Researcher: The target is a KTSC domain-containing protein from Chitinophagaceae: MEQTFELLVDKVPYRVTAEPFSFNEETRYRVTYNGGDDHIFYYDPSLGRLAPIDDDAGTMPDSLEVAIAERLQGKR

The starting antibody Fv, numbered sequentially along its heavy (HC) and light (LC) chains, is: VH: EVQLVQSGAEVKKPGESLRISCKGSGYTFTSSYITWVRQMPGKGLEWMGRINPGSSNTNYSPSFQGHVTISADKSISTAYLQWSSLKASDTAMYYCARSESPGPIFLDYWGQGTLVTVSS VL: DIQMTQSPSSLSASVGDRVTITCRASQSIRLFLNWYQQKPGKAPKLLIYAASNLQSGVPSRFSGSGSGTDFTLTISSLQPEDFATYYCQQTYNSPSWTFGQGTKVEIK

The two are predicted to dock like this:
């Protein structure tokens, strides 16, 4: 189910929309923030958390990436 | 060092087409969004729309949807604002501005403006 | 659409005065509010982002406050170079990140 939530990261507010979808029997998330492009989050075993695929429309700051992952995984 | 340089002033007649440009330098062009803002003579600022030059994803204000086209050529670090048929009410100053990516939608650097005059 | 209403539309003040400009959103925009300064014949310049954060290079006499629907830009001691029009802008709802109508500040 799609989620919309707000984060304050390094004094910058983000309005985030995350939509879950199935890919090869795994749950991934289509994430947008502040009306921008989609960023696909998947579970990265090397990081032990959700993380964006790096070929999207621009990179995401590490602090925002972590905050989104924590929120989607119920830790924030 | 970040600069947005816009094309020069234009004088046009109703019904003519026009494309104005905004060239970015001093930063990675595809890492920031470019926004177009209209200011009619003696009036305030109006948000027209924006483009992500890296993906070509574009959003328009409802007031401008279908009336202008926003595009970019990332190979030359340039964004465009285009009309297929100008109206006298298009007479205005047009600014481009960038949003620092991946930050919030605030416009931290602005071009110098392009004055478009449309008169019969 | 979220409407942004600034008050006053214009004001005159003396150098050294404390100047307060308000911006009201038609619905809550949390902290998604920016302030811009535009001097005559020039492009706008970002002053404040996220309601209260001072942009780099902006004099400390400028400050912003508020959240939700009511926001304030304050110039603690007005200087001659502060003659300008000031705009608020909401960035809460896409695609239309609307500006207020502007507040013109004139120096006596």
């Amino acid at each position: 189910m799609e989620q919309t939530f707000e984060l304050l990261v390094d004094k910058v507010p983000y309005r985030v929309t995350a939509e879950p979808f199935s890919f090869n029997e795994e749950t991934r998330y289509r994430v947008t923030y502040n009306g921008g492009d989609d960023h696909i989050f998947y579970y990265d075993p090397s990081l032990g958390r959700l993380a964006p695929i790096d070929d999207d429309a621009g990179t995401m700051p590490d602090s925002l990436e972590v905050a989104i992952a924590e929120r989607l995984q119920g830790k924030r | 060092e970040v600069q947005l340089v816009q094309s020069g002033a234009e004088v046009k007649k109703p019904g003519e087409s026009l494309r104005i440009s905004c060239k970015g330098s001093g930063y990675t062009f595809t890492s920031s969004y470019i926004t177009w803002v209209r200011q009619m003579p003696g009036k305030g600022l109006e948000w027209m729309g924006r483009i992500n030059p890296g993906s070509s994803n574009t959003n328009y204000s409802p007031s401008f949807q279908g009336h202008v086209t926003i595009s970019a050529d990332k190979s030359i670090s340039t964004a465009y604002l285009q009309w297929s048929s100008l109206k006298a009410s298009d007479t205005a100053m047009y600014y481009c501005a960038r949003s620092e990516s991946p930050g919030p939608i605030f416009l931290d650097y602005w071009g110098q403006g392009t004055l478009v005059t449309v008169s019969s | 659409d979220i409407q942004m209403t600034q008050s006053p539309s214009s004001l005159s003040a003396s150098v050294g005065d404390r100047v307060t400009i308000t911006c009201r959103a038609s619905q809550s925009i949390r902290l998604f509010l920016n302030w811009y300064q535009q001097k005559p014949g020039k492009a706008p310049k970002l002053l404040i982002y996220a309601a209260s954060n001072l942009q780099s290079g902006v004099p400390s006499r400028f400050s912003g406050s508020g959240s939700g629907t009511d926001f304030t830009l304050t110039i603690s001691s007005l200087q001659p170079e502060d003659f300008a029009t000031y705009y608020c802008q909401q960035t809460y709802n896409s695609p239309s990140w609307t500006f207020g109508q502007g507040t013109k500040v004139e120096i006596k």

Modeller: Every structure and effect on binding here is a computational prediction, not a measurement.

Researcher: Would HC S55D be worth keeping for binding?

Modeller: No, predicted binding declines sharply. The CDR-H2 serine hydrogen-bonds to target D37, so aspartate would probably set like charges against each other. The mutant cannot be placed reliably on the target, so its contacts are unknown.

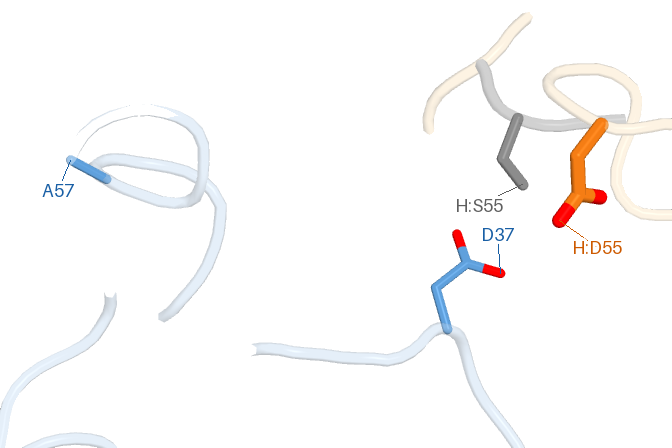
HC S55D is shown with target D37 and A57, with the old side chain gray, the new one orange and target residues blue. Throughout, dashed lines are the polar contacts of just the one model drawn; some don't hold up in repeat predictions, and the text doesn't count them.

Researcher: Does HC G103S bind less or more avidly than the starting design?

Modeller: More avidly, by prediction, and it becomes the running best. The CDR-H3 glycine only grazes target Y14 and N34, whereas serine rests against Y14 and hydrogen-bonds to N34. HC I105 also meets target P13, while HC P104 leaves target V12. A small polar side chain seems to fill unused space.

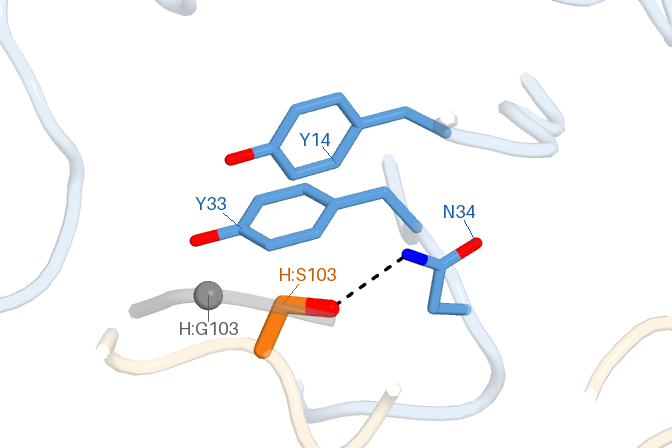
HC G103S is shown with target Y14, Y33 and N34.

Researcher: What does LC R30Y do to affinity?

Modeller: It raises predicted affinity and joins the running best. This CDR-L1 position gives up a salt bridge to target E6, but tyrosine lies against both E6 and P13. LC L31 gains target L8 and P13, and HC R50 bonds to the target N34 backbone, though LC Y92 loses its backbone bond to target R15. Broader nonpolar contact may outweigh an exposed charge pair.

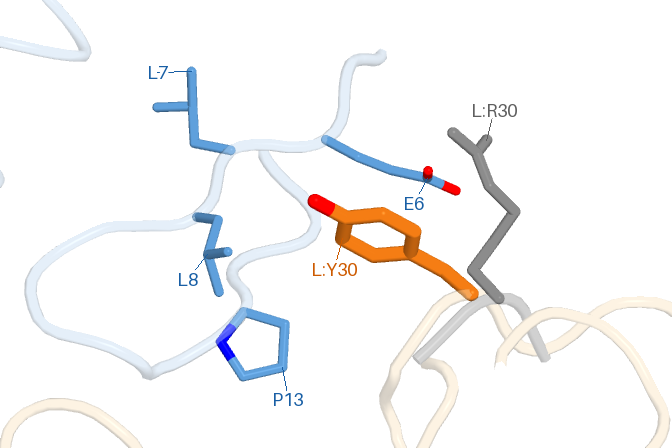
LC R30Y is shown with target E6, L7, L8 and P13.

Researcher: Would the LC F32Q mutant lose grip?

Modeller: Yes, its modelled grip loosens. Phenylalanine covers target P13, Y14 and R15. Glutamine keeps P13 and hydrogen-bonds to target N34 and the R15 backbone, which apparently cannot replace the ring's packing.

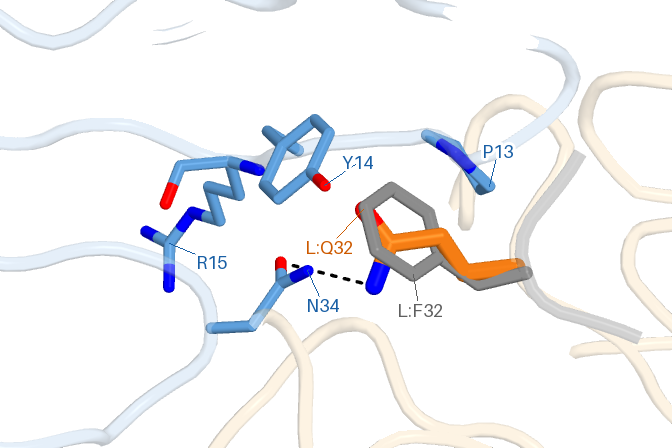
LC F32Q is shown with target P13, Y14, R15 and N34.

Researcher: Would LC F32W be worth adopting?

Modeller: No, computed binding falls steeply. Tryptophan retains phenylalanine's partners and adds target N34, but LC Y30 loses target P13, and LC L31 loses target L8 and P13. The larger ring may push its neighbours off the surface.

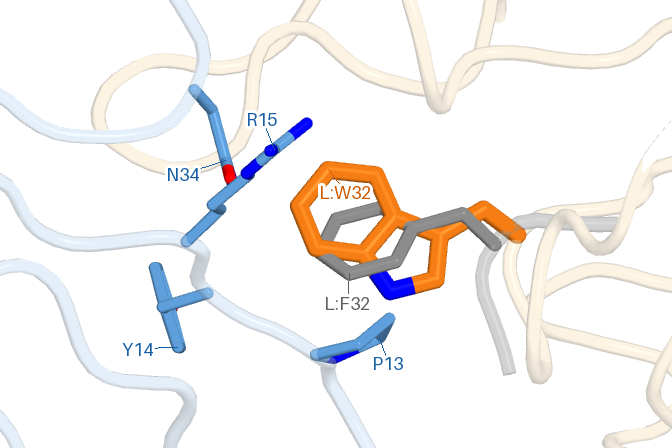
LC F32W is shown with target P13, Y14, R15 and N34.

Researcher: Does LC A50Q bind less or more avidly than the running best?

Modeller: Less avidly, in the prediction. Either residue touches target P13 from CDR-L2, but with glutamine, HC S103, HC I105 and LC L31 lose target Y14, P13 and L8, respectively. That suggests little room for a longer side chain.

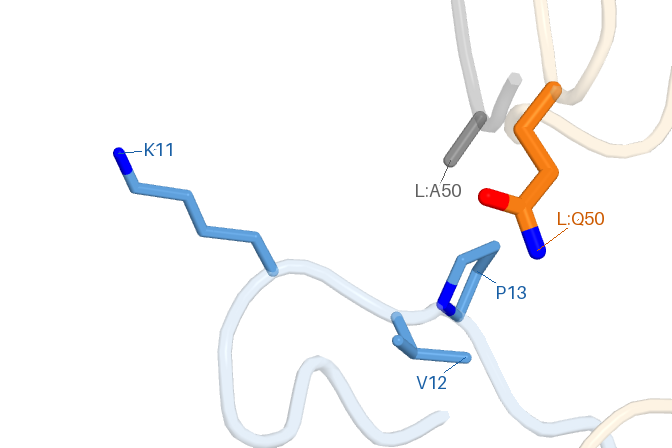
LC A50Q is shown with target K11, V12 and P13.

Researcher: How does HC S101A affect affinity?

Modeller: It leaves predicted affinity about the same, so serine stays. Serine has no consistent partner, and alanine's new contact with target T59 seems too minor to matter.

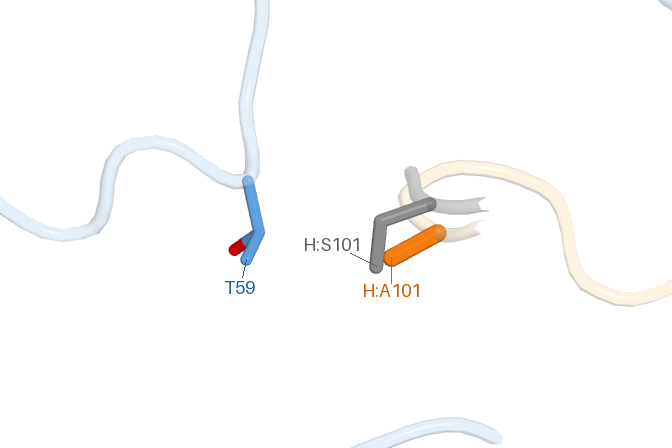
HC S101A is shown with target T59.

Researcher: Would HC N57Y loosen the grip?

Modeller: No, the expected grip stays much the same, and the mutation is not kept. Asparagine sits against target D37; tyrosine also reaches G36 and hydrogen-bonds to the G35 backbone. HC Y33 and HC N52 gain contacts with target D37, while HC P102 loses target Y33. The gains and loss may offset each other.

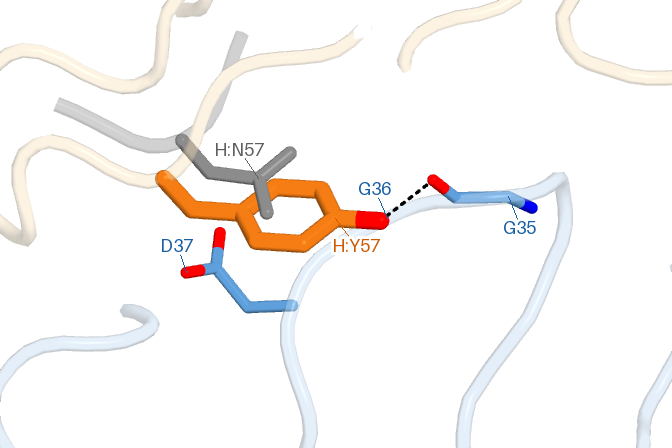
HC N57Y is shown with target G35, G36 and D37.

Researcher: Is LC N53Q worth keeping?

Modeller: Not especially; predicted binding barely changes. Glutamine stays against target K11 but lacks asparagine's hydrogen bond to its backbone, suggesting that bond contributes little.

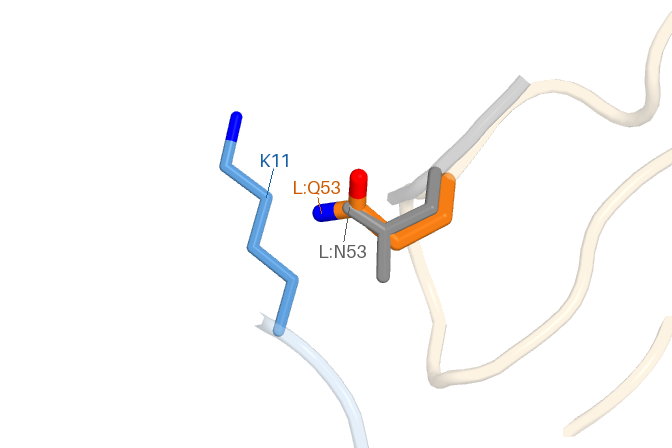
LC N53Q is shown with target K11.

Researcher: Does the HC R50L mutant bind less or more avidly?

Modeller: About equally, as modelled, so arginine remains. It hydrogen-bonds to the backbone of target N34 and G35, while leucine only brushes G35, and HC S103 loses target Y14. Neighbours may compensate: HC N59 bonds to the target G35 backbone, HC Y33 meets target G36, and HC N52 leans on target D37.

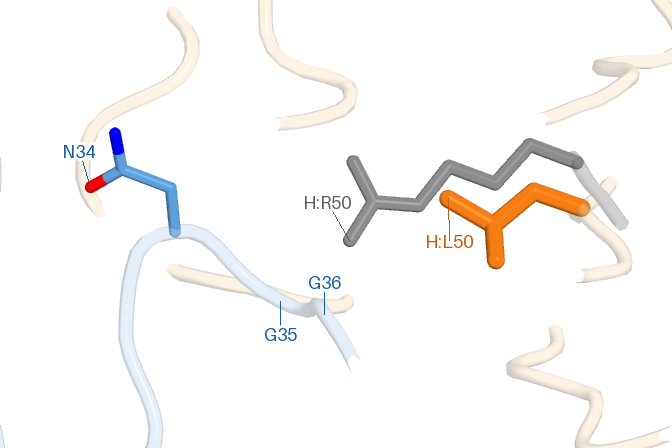
HC R50L is shown with target N34, G35 and G36.

Researcher: What does HC N57W do to affinity?

Modeller: It reduces predicted affinity. Tryptophan extends the contact from target D37 to G36, and HC Y33 and LC Y92 gain hydrogen bonds to target D37 and R15, respectively. These contacts do not explain the decline.

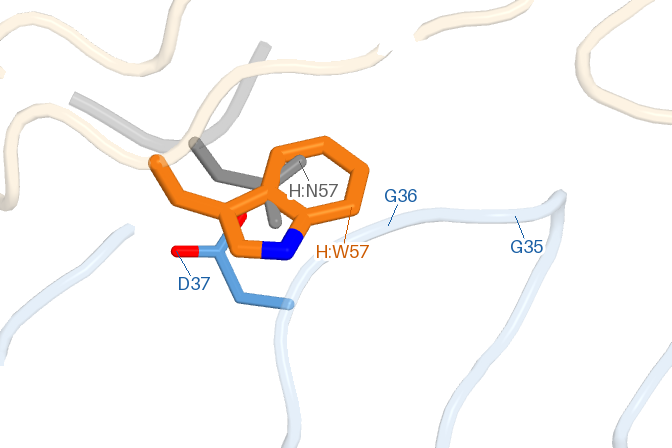
HC N57W is shown with target G35, G36 and D37.

Researcher: Would the HC S55Y mutant lose its hold?

Modeller: Its hold is predicted to loosen. Tyrosine lies against target D37 and D56 and hydrogen-bonds to D56, replacing serine's bond to D37. HC Y33 and HC N57 gain bonds to target D37, but HC N57 no longer packs there, and HC R50 loses the target N34 backbone. The small hydroxyl probably fits this loop better.

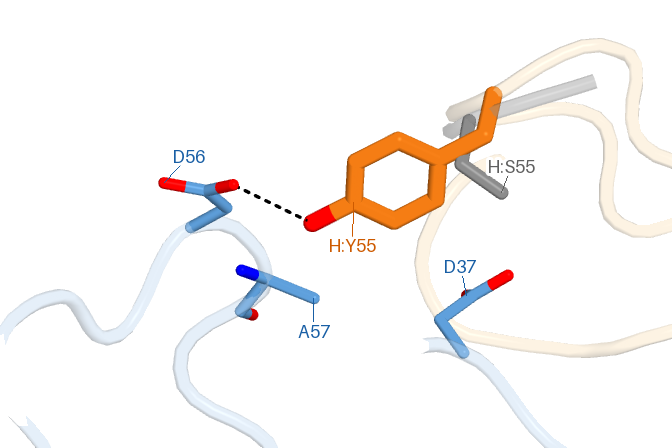
HC S55Y is shown with target D37, D56 and A57.

Researcher: Would adopting LC N53E help binding?

Modeller: Not especially; computed binding hardly moves, so asparagine stays. Glutamate still touches target K11, but drops the backbone bond and forms no salt bridge, while HC P102 loses target Y33. Nearby opposite charges do not always pair.

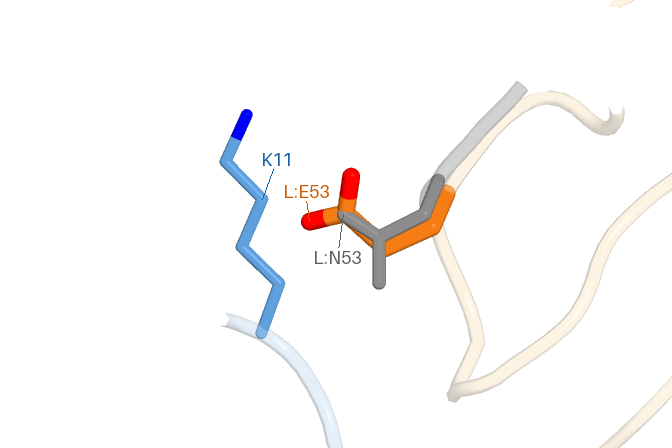
LC N53E is shown with target K11.

Researcher: Does HC N57E bind less or more avidly than the running best?

Modeller: Less avidly, the prediction says. Where neutral asparagine rests against target D37, glutamate brings a negative charge close to it, making repulsion the likely cause.

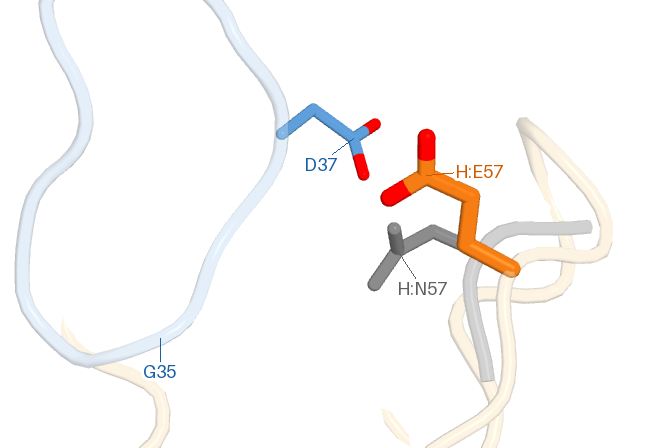
HC N57E is shown with target G35 and D37.

Researcher: What happens to affinity with HC S103L?

Modeller: Modelled affinity drops. Leucine touches target V12, giving up serine's packing against Y14 and hydrogen bond to N34, and LC N53 stops packing against target K11. It seems too bulky and nonpolar for serine's niche.

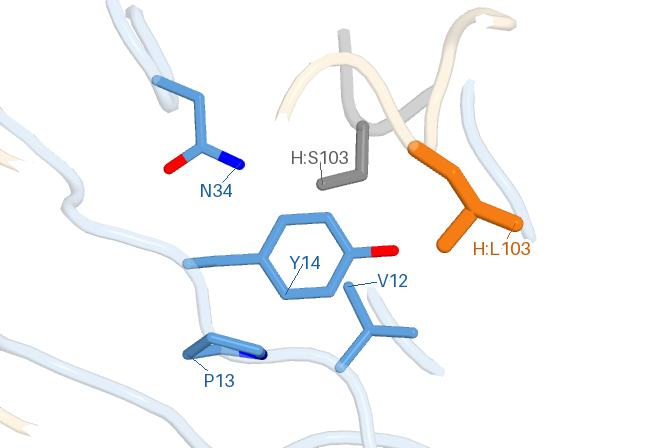
HC S103L is shown with target V12, P13, Y14 and N34.

Researcher: Would the HC P104D mutant lose grip?

Modeller: No, its predicted grip tightens, making it the running best. Proline only skims target N34, and aspartate scarcely reaches target Y33. Elsewhere, the HC S103 backbone bonds to target N34 and HC N57 bonds to target D37, though HC P102 loses target Y33. The benefit may be indirect, with CDR-H3 settling differently once freed from proline's rigid ring.

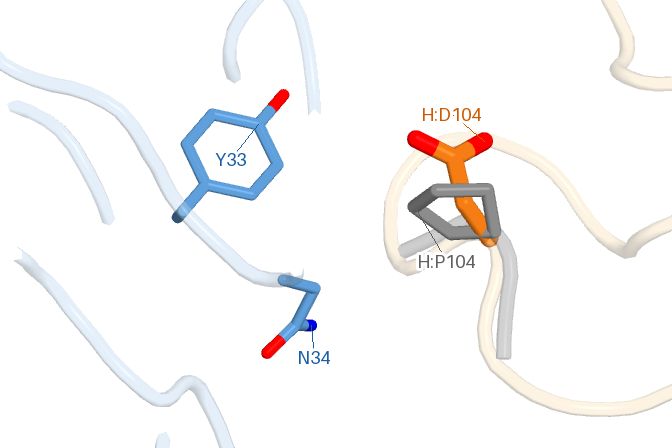
HC P104D is shown with target Y33 and N34.

Researcher: Which design is best overall?

Modeller: The one combining HC G103S/P104D with LC R30Y, confidently modelled and predicted to bind far better than the start: VH: EVQLVQSGAEVKKPGESLRISCKGSGYTFTSSYITWVRQMPGKGLEWMGRINPGSSNTNYSPSFQGHVTISADKSISTAYLQWSSLKASDTAMYYCARSESPSDIFLDYWGQGTLVTVSS VL: DIQMTQSPSSLSASVGDRVTITCRASQSIYLFLNWYQQKPGKAPKLLIYAASNLQSGVPSRFSGSGSGTDFTLTISSLQPEDFATYYCQQTYNSPSWTFGQGTKVEIK

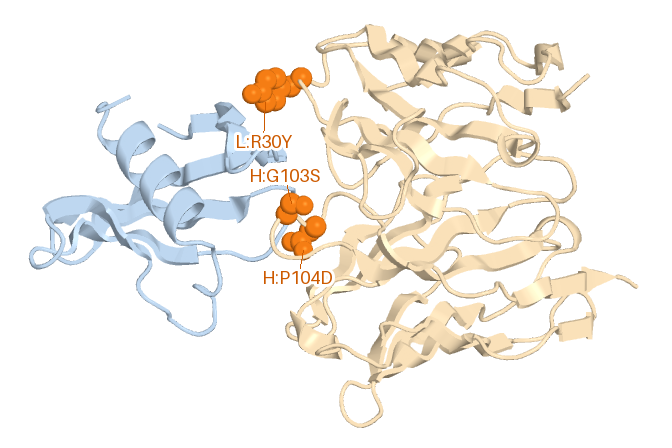
The final complex is shown with the target pale blue, the binder pale orange and the mutated side chains as orange spheres.

Researcher: What does this target want from a binder?

Modeller: The predictions favor closely fitted nonpolar contact around target P13 and the strand residues E6, L8, Y14 and R15. Aromatic LC Y30, F32 and Y92 supply it, along with LC L31, small LC A50 and HC I105. In CDR-H3, they favor a small polar residue at HC 103, beside target Y14 and N34, and aspartate over proline at HC 104. Around target D37, they favor compact, neutral hydrogen-bond donors, as in HC N52, S55 and N57, although tyrosine is tolerated at HC 57.

HC 50, HC 101 and LC 53 accept the replacements tried with little predicted effect. The predictions argue against acids at HC 55 or 57, tyrosine at HC 55, tryptophan at HC 57, leucine at HC 103, glutamine at LC 50, and either a polar side chain or a larger ring at LC 32.